# Reading an antibody interface with a crocus lectin

The target was the bulb-type lectin domain of mannose-specific lectin 3 from Crocus vernus: NNVLLTGDVIHTDNQLSYESAAFVMQGDCNLVLYNEAGGFQSNTHGRGVDCTLRLNNRGQLEIHSANSNTPVWVYPRSVNTVRGNYAATLGPDQHVTIYGPAIWSTPAAA

The starting binder was an antibody Fv: VH: QVQLVQSGAEVKKPGASVKVSCKGSGYTFSDYVIHWVRQAPGQRLEWIGEILVHPGLVRYNQKFKGRVTLTVDISASTAYMELSSLRSEDTAVYYCARKDRRMGALDIWGQGTLVTVSS VL: DVVMTQSPLSLPVTPGEPASISCRSSQSVADEDGYLYLNWYLQKPGQSPQLLIYGASNRFSGVPDRFSGSGSGTDFTLKISRVEAEDVGVYYCMQDLELPWTFGQGTKVEIK

The site combined a strand surface, including D13, Q15, A22, V24, Q26 and Y34, with loops carrying G27, D28, Q41 through V49, and R77. Initially, heavy CDR-H2 lay against the strands, heavy CDR-H3 reached D13 and D28, and light CDR-L1 met N43, H45, R47 and R77.

Antibody residues are labelled heavy or light, and unlabelled residues belong to the target. Numbering is sequential along each chain. All structures and outcomes were computed, with nothing measured in a lab. Each variant was built on the best design so far and compared with it.

## 1. Heavy V58P + light E32S

This pair was expected to hurt badly and was dropped. Heavy V58 had grazed Y34, and light E32 had formed a salt bridge with R77. Afterwards, the antibody could not be placed reliably. Proline may have distorted the backbone, or the lost charge may have mattered, but neither was tested alone.

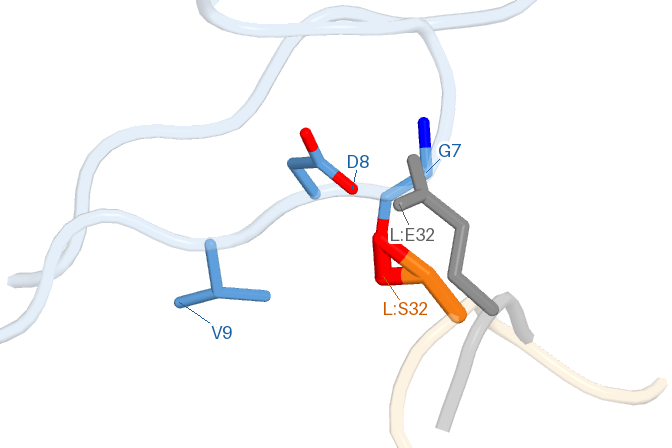
Light E32S near target G7, D8 and V9, with the old binder laid onto the new pose (old side chain gray, new orange, target residues blue). Dashes in these pictures mark polar contacts in a single prediction; the text follows the consensus of the predictions, so the two can differ.

## 2. Heavy L57Y + light Y37L

Together these mutations were expected to help, and both were kept. Heavy L57 had rested on Y34, while the larger tyrosine also covered Q15, A22 and V24, a plausible fit for a broad ring. Light L37 lay against N43, giving up the tyrosine's hydrogen bond to that backbone and its packing on H45.

The pose also shifted, separating the like charges of heavy D31 and target D13 and breaking heavy K99's salt bridge with D28.

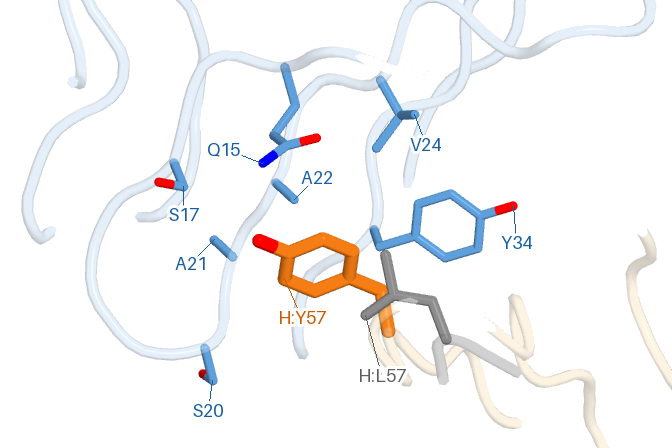
Heavy L57Y with target Q15, A22, V24 and Y34.

## 3. Heavy G104L

This single mutation was expected to hurt severely and was rejected. The glycine had just reached H45, and leucine left no dependable pose. There was probably too little room for a bulky side chain here.

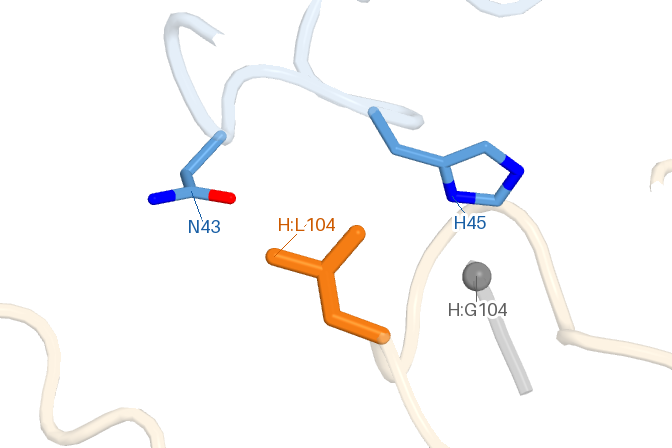
Heavy G104L beside target N43 and H45.

## 4. Heavy K99Q

Glutamine was expected to help slightly and was carried forward. The lysine, already without its salt bridge, had only brushed N30, and glutamine brushed H45 instead. Removing a charge that lacked a partner may explain the small gain.

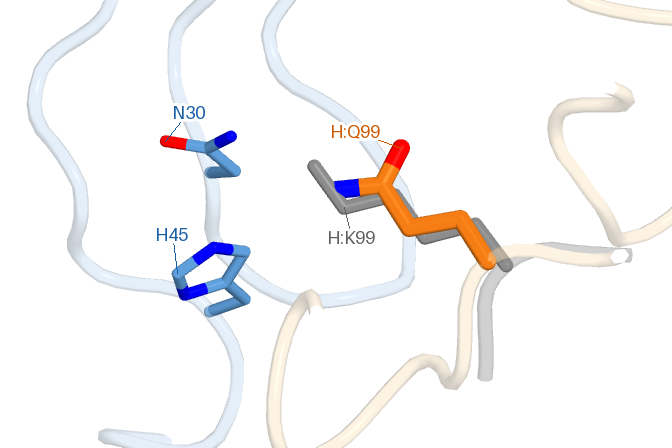
Heavy K99Q with target N30 and H45.

## 5. Heavy H54Y + heavy Y57L + heavy G104S

The combination was expected to hurt greatly and was discarded. Beforehand, heavy H54 had no consistent contact, heavy Y57 covered the strand patch, and heavy G104 sat at the edge of H45. No reliable pose remained. Losing the ring or crowding the glycine's position could each have contributed.

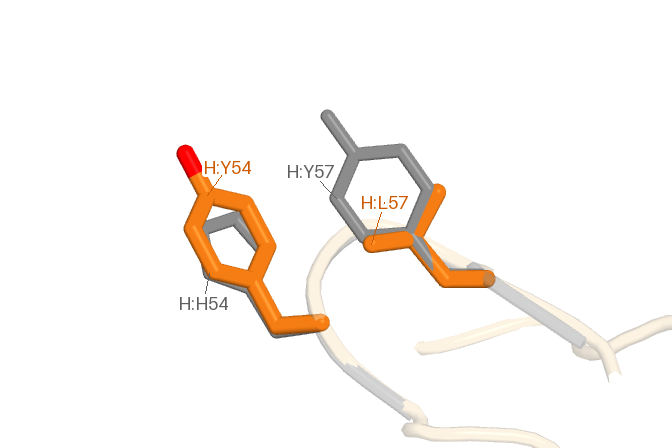
Heavy Y57L and heavy H54Y, with the old binder laid onto the new pose.

## 6. Heavy Y57L + light L97F

These mutations were expected to hurt, so neither stayed. Heavy L57 retained A22 and Y34 but lost Q15 and V24. Light F97 made a hydrogen bond through its backbone to N43, which the leucine had only grazed. Reduced coverage of the strands was a plausible cause, although contacts also changed in heavy CDR-H3.

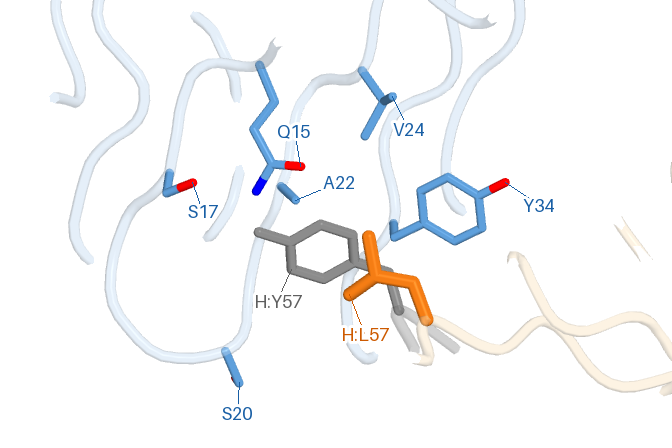
Heavy Y57L with target Q15, A22, V24 and Y34.

## 7. Heavy V33L + heavy P55L

The two leucines were expected to help and joined the best design so far. Heavy position 33 remained peripheral, skimming Q26 and D28 instead of Q26 and Y34. Heavy L55 settled against V24, where proline had made no lasting contact.

Nearby, heavy H54 gained a hydrogen bond to the D13 backbone, and heavy Y57 gained one to Q15. Hydrophobic packing and a better seated CDR-H2 could explain the result, though the mutations were not separated.

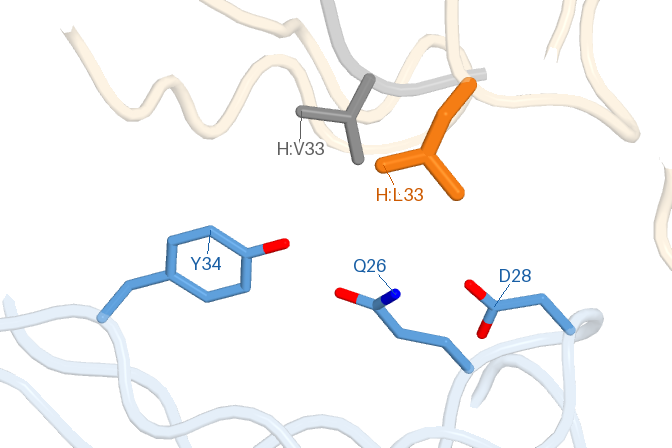
Heavy V33L with target Q26, D28 and Y34.

## 8. Light D31Y + light Y35Q

Little change was expected from this pair, and it was not kept. Light D31's salt bridge and light Y35's packing, both with R47, disappeared. Instead, light Y31 lay against S42 and N43 and hydrogen-bonded to W73 and the S42 backbone, while light Q35 bonded to the N43 backbone. Gains and losses apparently balanced.

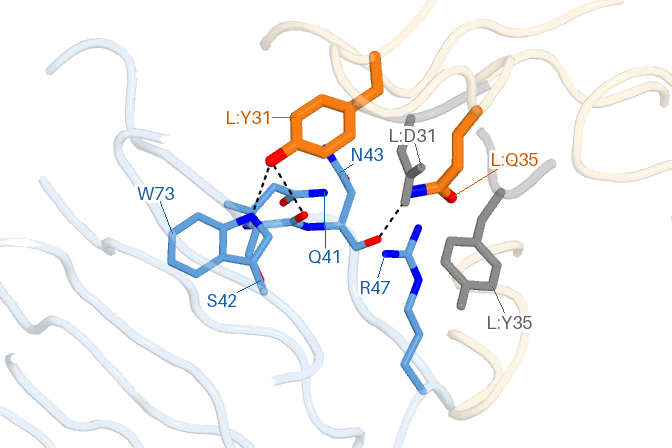
Light D31Y and light Y35Q with target S42, N43, R47 and W73.

## 9. Light L37Y

Restoring this tyrosine was expected to help a little, and it was retained. Leucine had made only glancing contact with N43 and H45, whereas tyrosine hydrogen-bonded to the N43 backbone and leaned on H45. This suggested that heavy L57Y had supplied the benefit in variant 2.

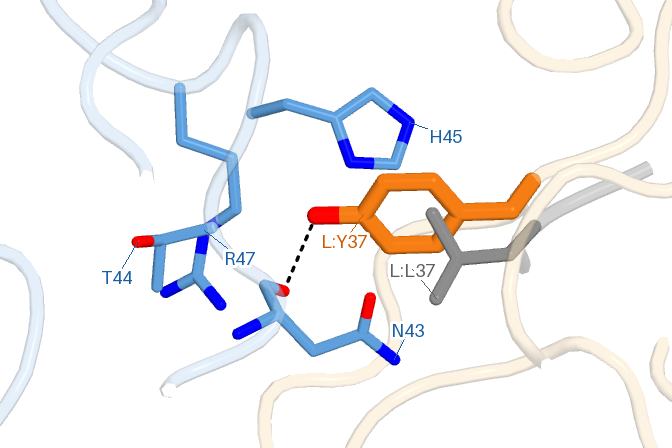
Light L37Y with target N43, T44, H45 and R47.

## 10. Light D33L

This mutation was expected to be neutral, so the aspartate stayed. Its salt bridges with R47 and R77 gave way to faint leucine contacts with those residues and V72. The bridges may have contributed little, as often happens when water competes for surface charges.

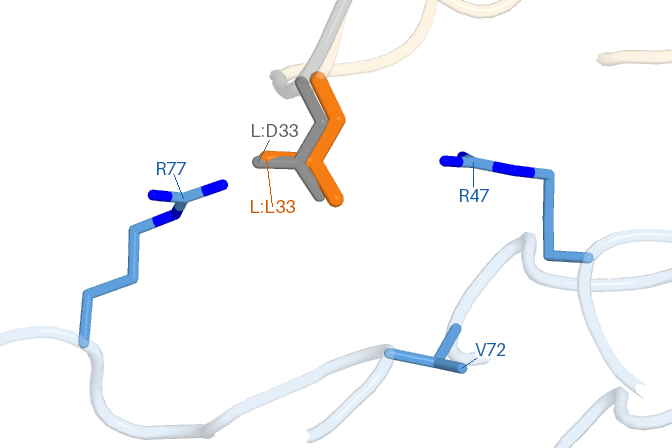
Light D33L with target R47, V72 and R77.

## 11. Light Y37Q

Glutamine was expected neither to help nor to hurt, and was not adopted. It only skimmed N43 and H45, losing the tyrosine's hydrogen bond and packing. Elsewhere, heavy Y57 regained a bond to Q15 that had been lost in variant 9, perhaps compensating.

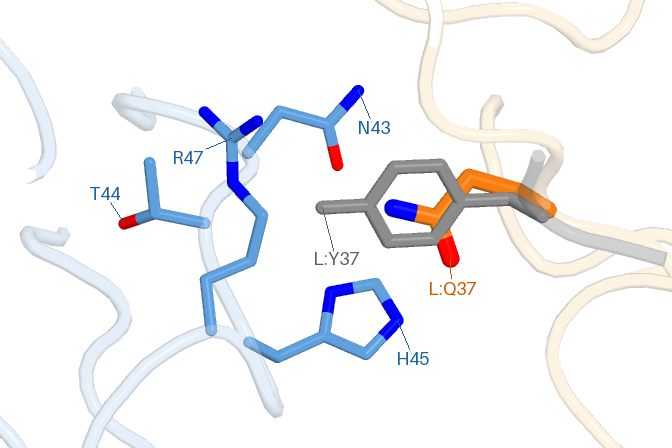
Light Y37Q with target N43, T44, H45 and R47.

## 12. Heavy R101S + light Y37L + light L99T

This set was expected to hurt considerably and was dropped. Heavy S101 traded arginine's D13 salt bridge and G27 packing for a hydrogen bond between its backbone and that of G46. Light L37 rested on N43 without the tyrosine's bond or H45 packing, and light T99 lost a marginal contact with Q41.

Heavy H54's bond to D13 and heavy L55's packing on V24 also vanished, suggesting a broad disturbance that could not be assigned to one mutation.

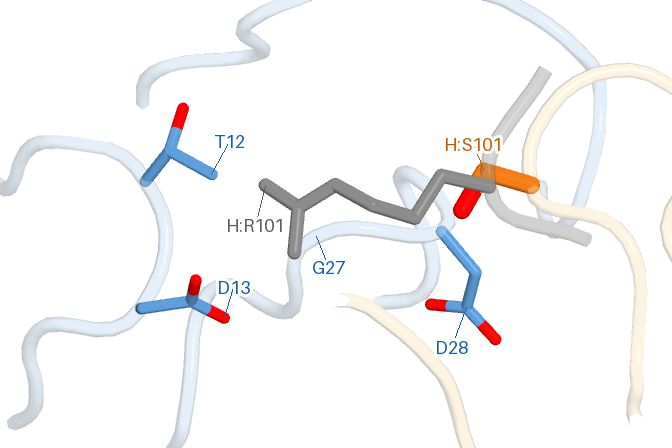
Heavy R101S with target T12, D13, G27 and D28.

## 13. Heavy R101K + heavy R102N + light D31Q

These mutations were expected to help, and all were carried forward. Heavy K101 stayed against G27 without the D13 salt bridge. Heavy N102 only brushed G46, G48 and V49, where arginine had packed against V49. Light Q31 exchanged the R47 salt bridge for hydrogen bonds to the S42 and N43 backbones, and light Y37 added one to the H45 backbone.

Bonding along this loop may have outweighed the lost charge pairs, but the gain belonged to the set.

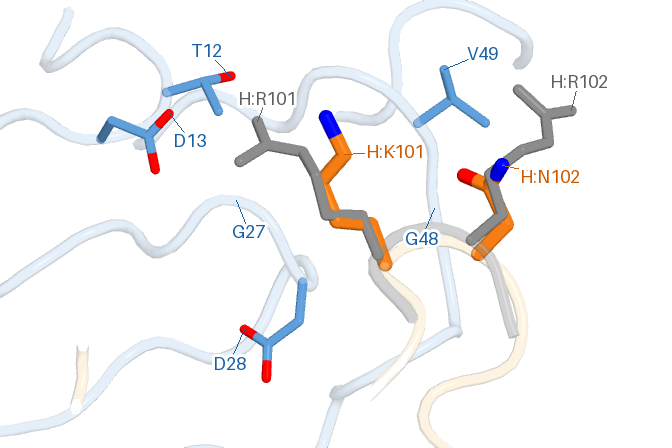
Heavy R101K and heavy R102N with target D13, G27, G48 and V49.

## 14. Heavy G104L + light Y37Q

The pair was expected to hurt sharply and was rejected. Heavy L104 pressed against H45 and G46, which glycine had scarcely touched. Light Q37 contacted and hydrogen-bonded to H45 but lost the tyrosine's backbone bonds, while heavy K101 lost its packing on G27. Given the single mutations in variants 3 and 11, crowding by leucine was the likelier cause.

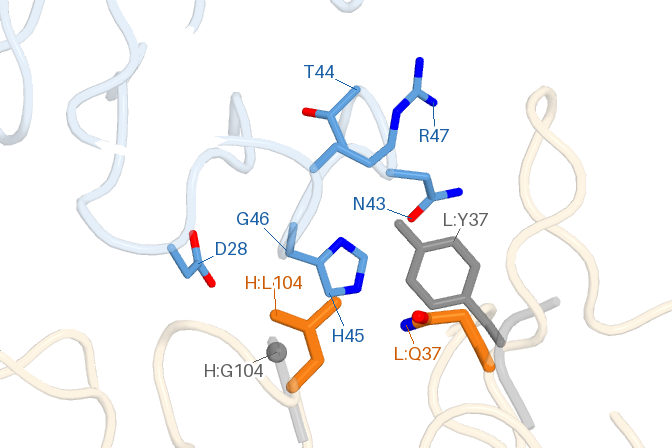
Light Y37Q and heavy G104L with target N43, H45, G46 and R47.

## 15. Heavy Y57K + light Q31Y + light Y37H

No real difference was expected, and the best design so far stood. Heavy K57 kept Y34 and bonded to the S20 backbone, giving up Q15, A22 and V24. Light Y31 kept the S42 bond, lost the N43 bond, packed against both residues and engaged W73. Light H37 retained only the H45 packing. New strand contacts from heavy L52 and heavy L55 may have offset the missing heavy-chain ring.

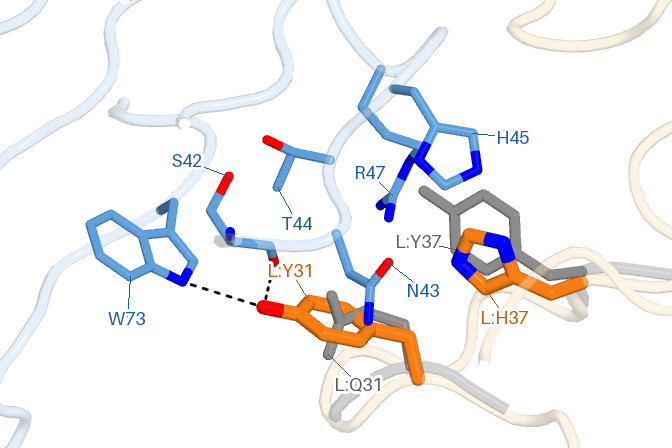
Light Q31Y and light Y37H with target S42, N43, H45 and W73.

## 16. Heavy M103T

Threonine was expected to have little effect and was not kept. Both side chains merely grazed G46, consistent with a minor role at the interface.

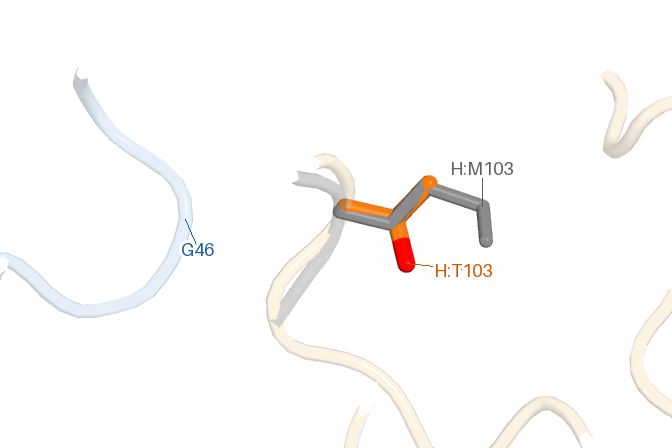
Heavy M103T beside target G46.

## 17. Heavy V58A + heavy K101R + light D96S

This variant was expected to perform about the same and was set aside. Heavy A58, like valine, brushed Y34. Heavy R101 kept G27 and recovered the D13 salt bridge. Light S96 held its backbone bond to H45 but lost the aspartate's side-chain bond, and light E32's bridge to R77 disappeared. These changes either cancelled or mattered little.

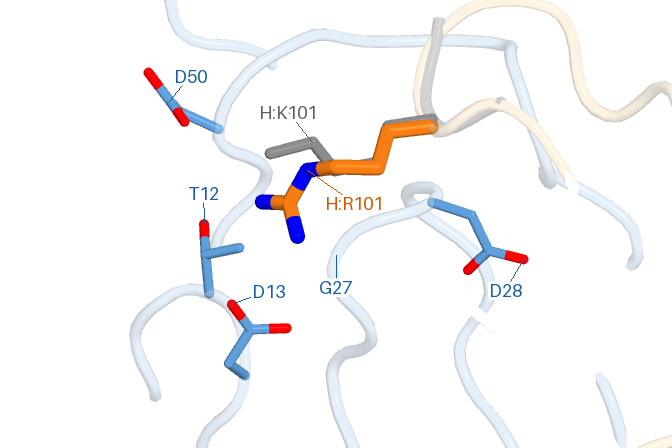
Heavy K101R with target D13, G27 and D28.

## The overall best design

Variant 13 ranked highest, far above the start, with a confidently predicted interface. It carried heavy V33L + heavy P55L + heavy L57Y + heavy K99Q + heavy R101K + heavy R102N + light D31Q.

Its sequence was: VH: QVQLVQSGAEVKKPGASVKVSCKGSGYTFSDYLIHWVRQAPGQRLEWIGEILVHLGYVRYNQKFKGRVTLTVDISASTAYMELSSLRSEDTAVYYCARQDKNMGALDIWGQGTLVTVSS VL: DVVMTQSPLSLPVTPGEPASISCRSSQSVAQEDGYLYLNWYLQKPGQSPQLLIYGASNRFSGVPDRFSGSGSGTDFTLKISRVEAEDVGVYYCMQDLELPWTFGQGTKVEIK

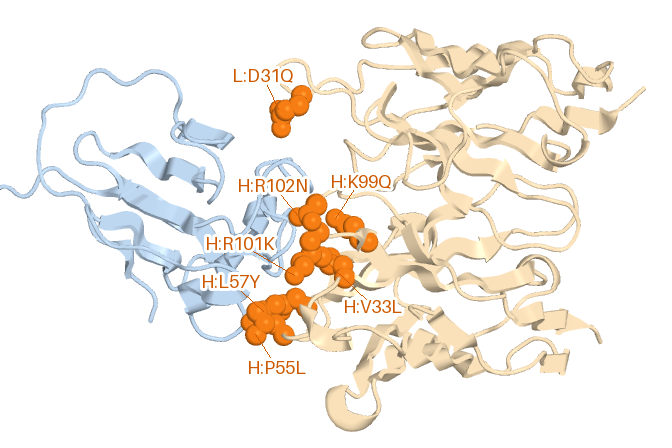
The whole final complex, with the target pale blue, the binder pale orange and side chains that differ from the start as orange spheres.

## What this target wants from a binder

On the strands around A22, V24 and Y34, the predictions favored broad hydrophobic coverage, with tyrosine preferred over leucine at heavy 57. Leucines at heavy 55 and heavy 33 were favored as a pair. Near G27 and D28, neutral glutamine was slightly preferred at heavy 99, and either lysine or arginine suited heavy 101.

Along S42 to H45, the predictions favored side chains that hydrogen-bond to the target backbone, such as light Q31 and light Y37, although both positions tolerated alternatives. Salt bridges were a poor guide to predicted affinity, since several were lost without an overall penalty.

Above all, the predictions favored keeping glycine at heavy 104, beside H45 and G46, as every variant that replaced it fared far worse. Proline at heavy 58 and serine at heavy 101 also warranted caution, though each appeared only alongside other mutations.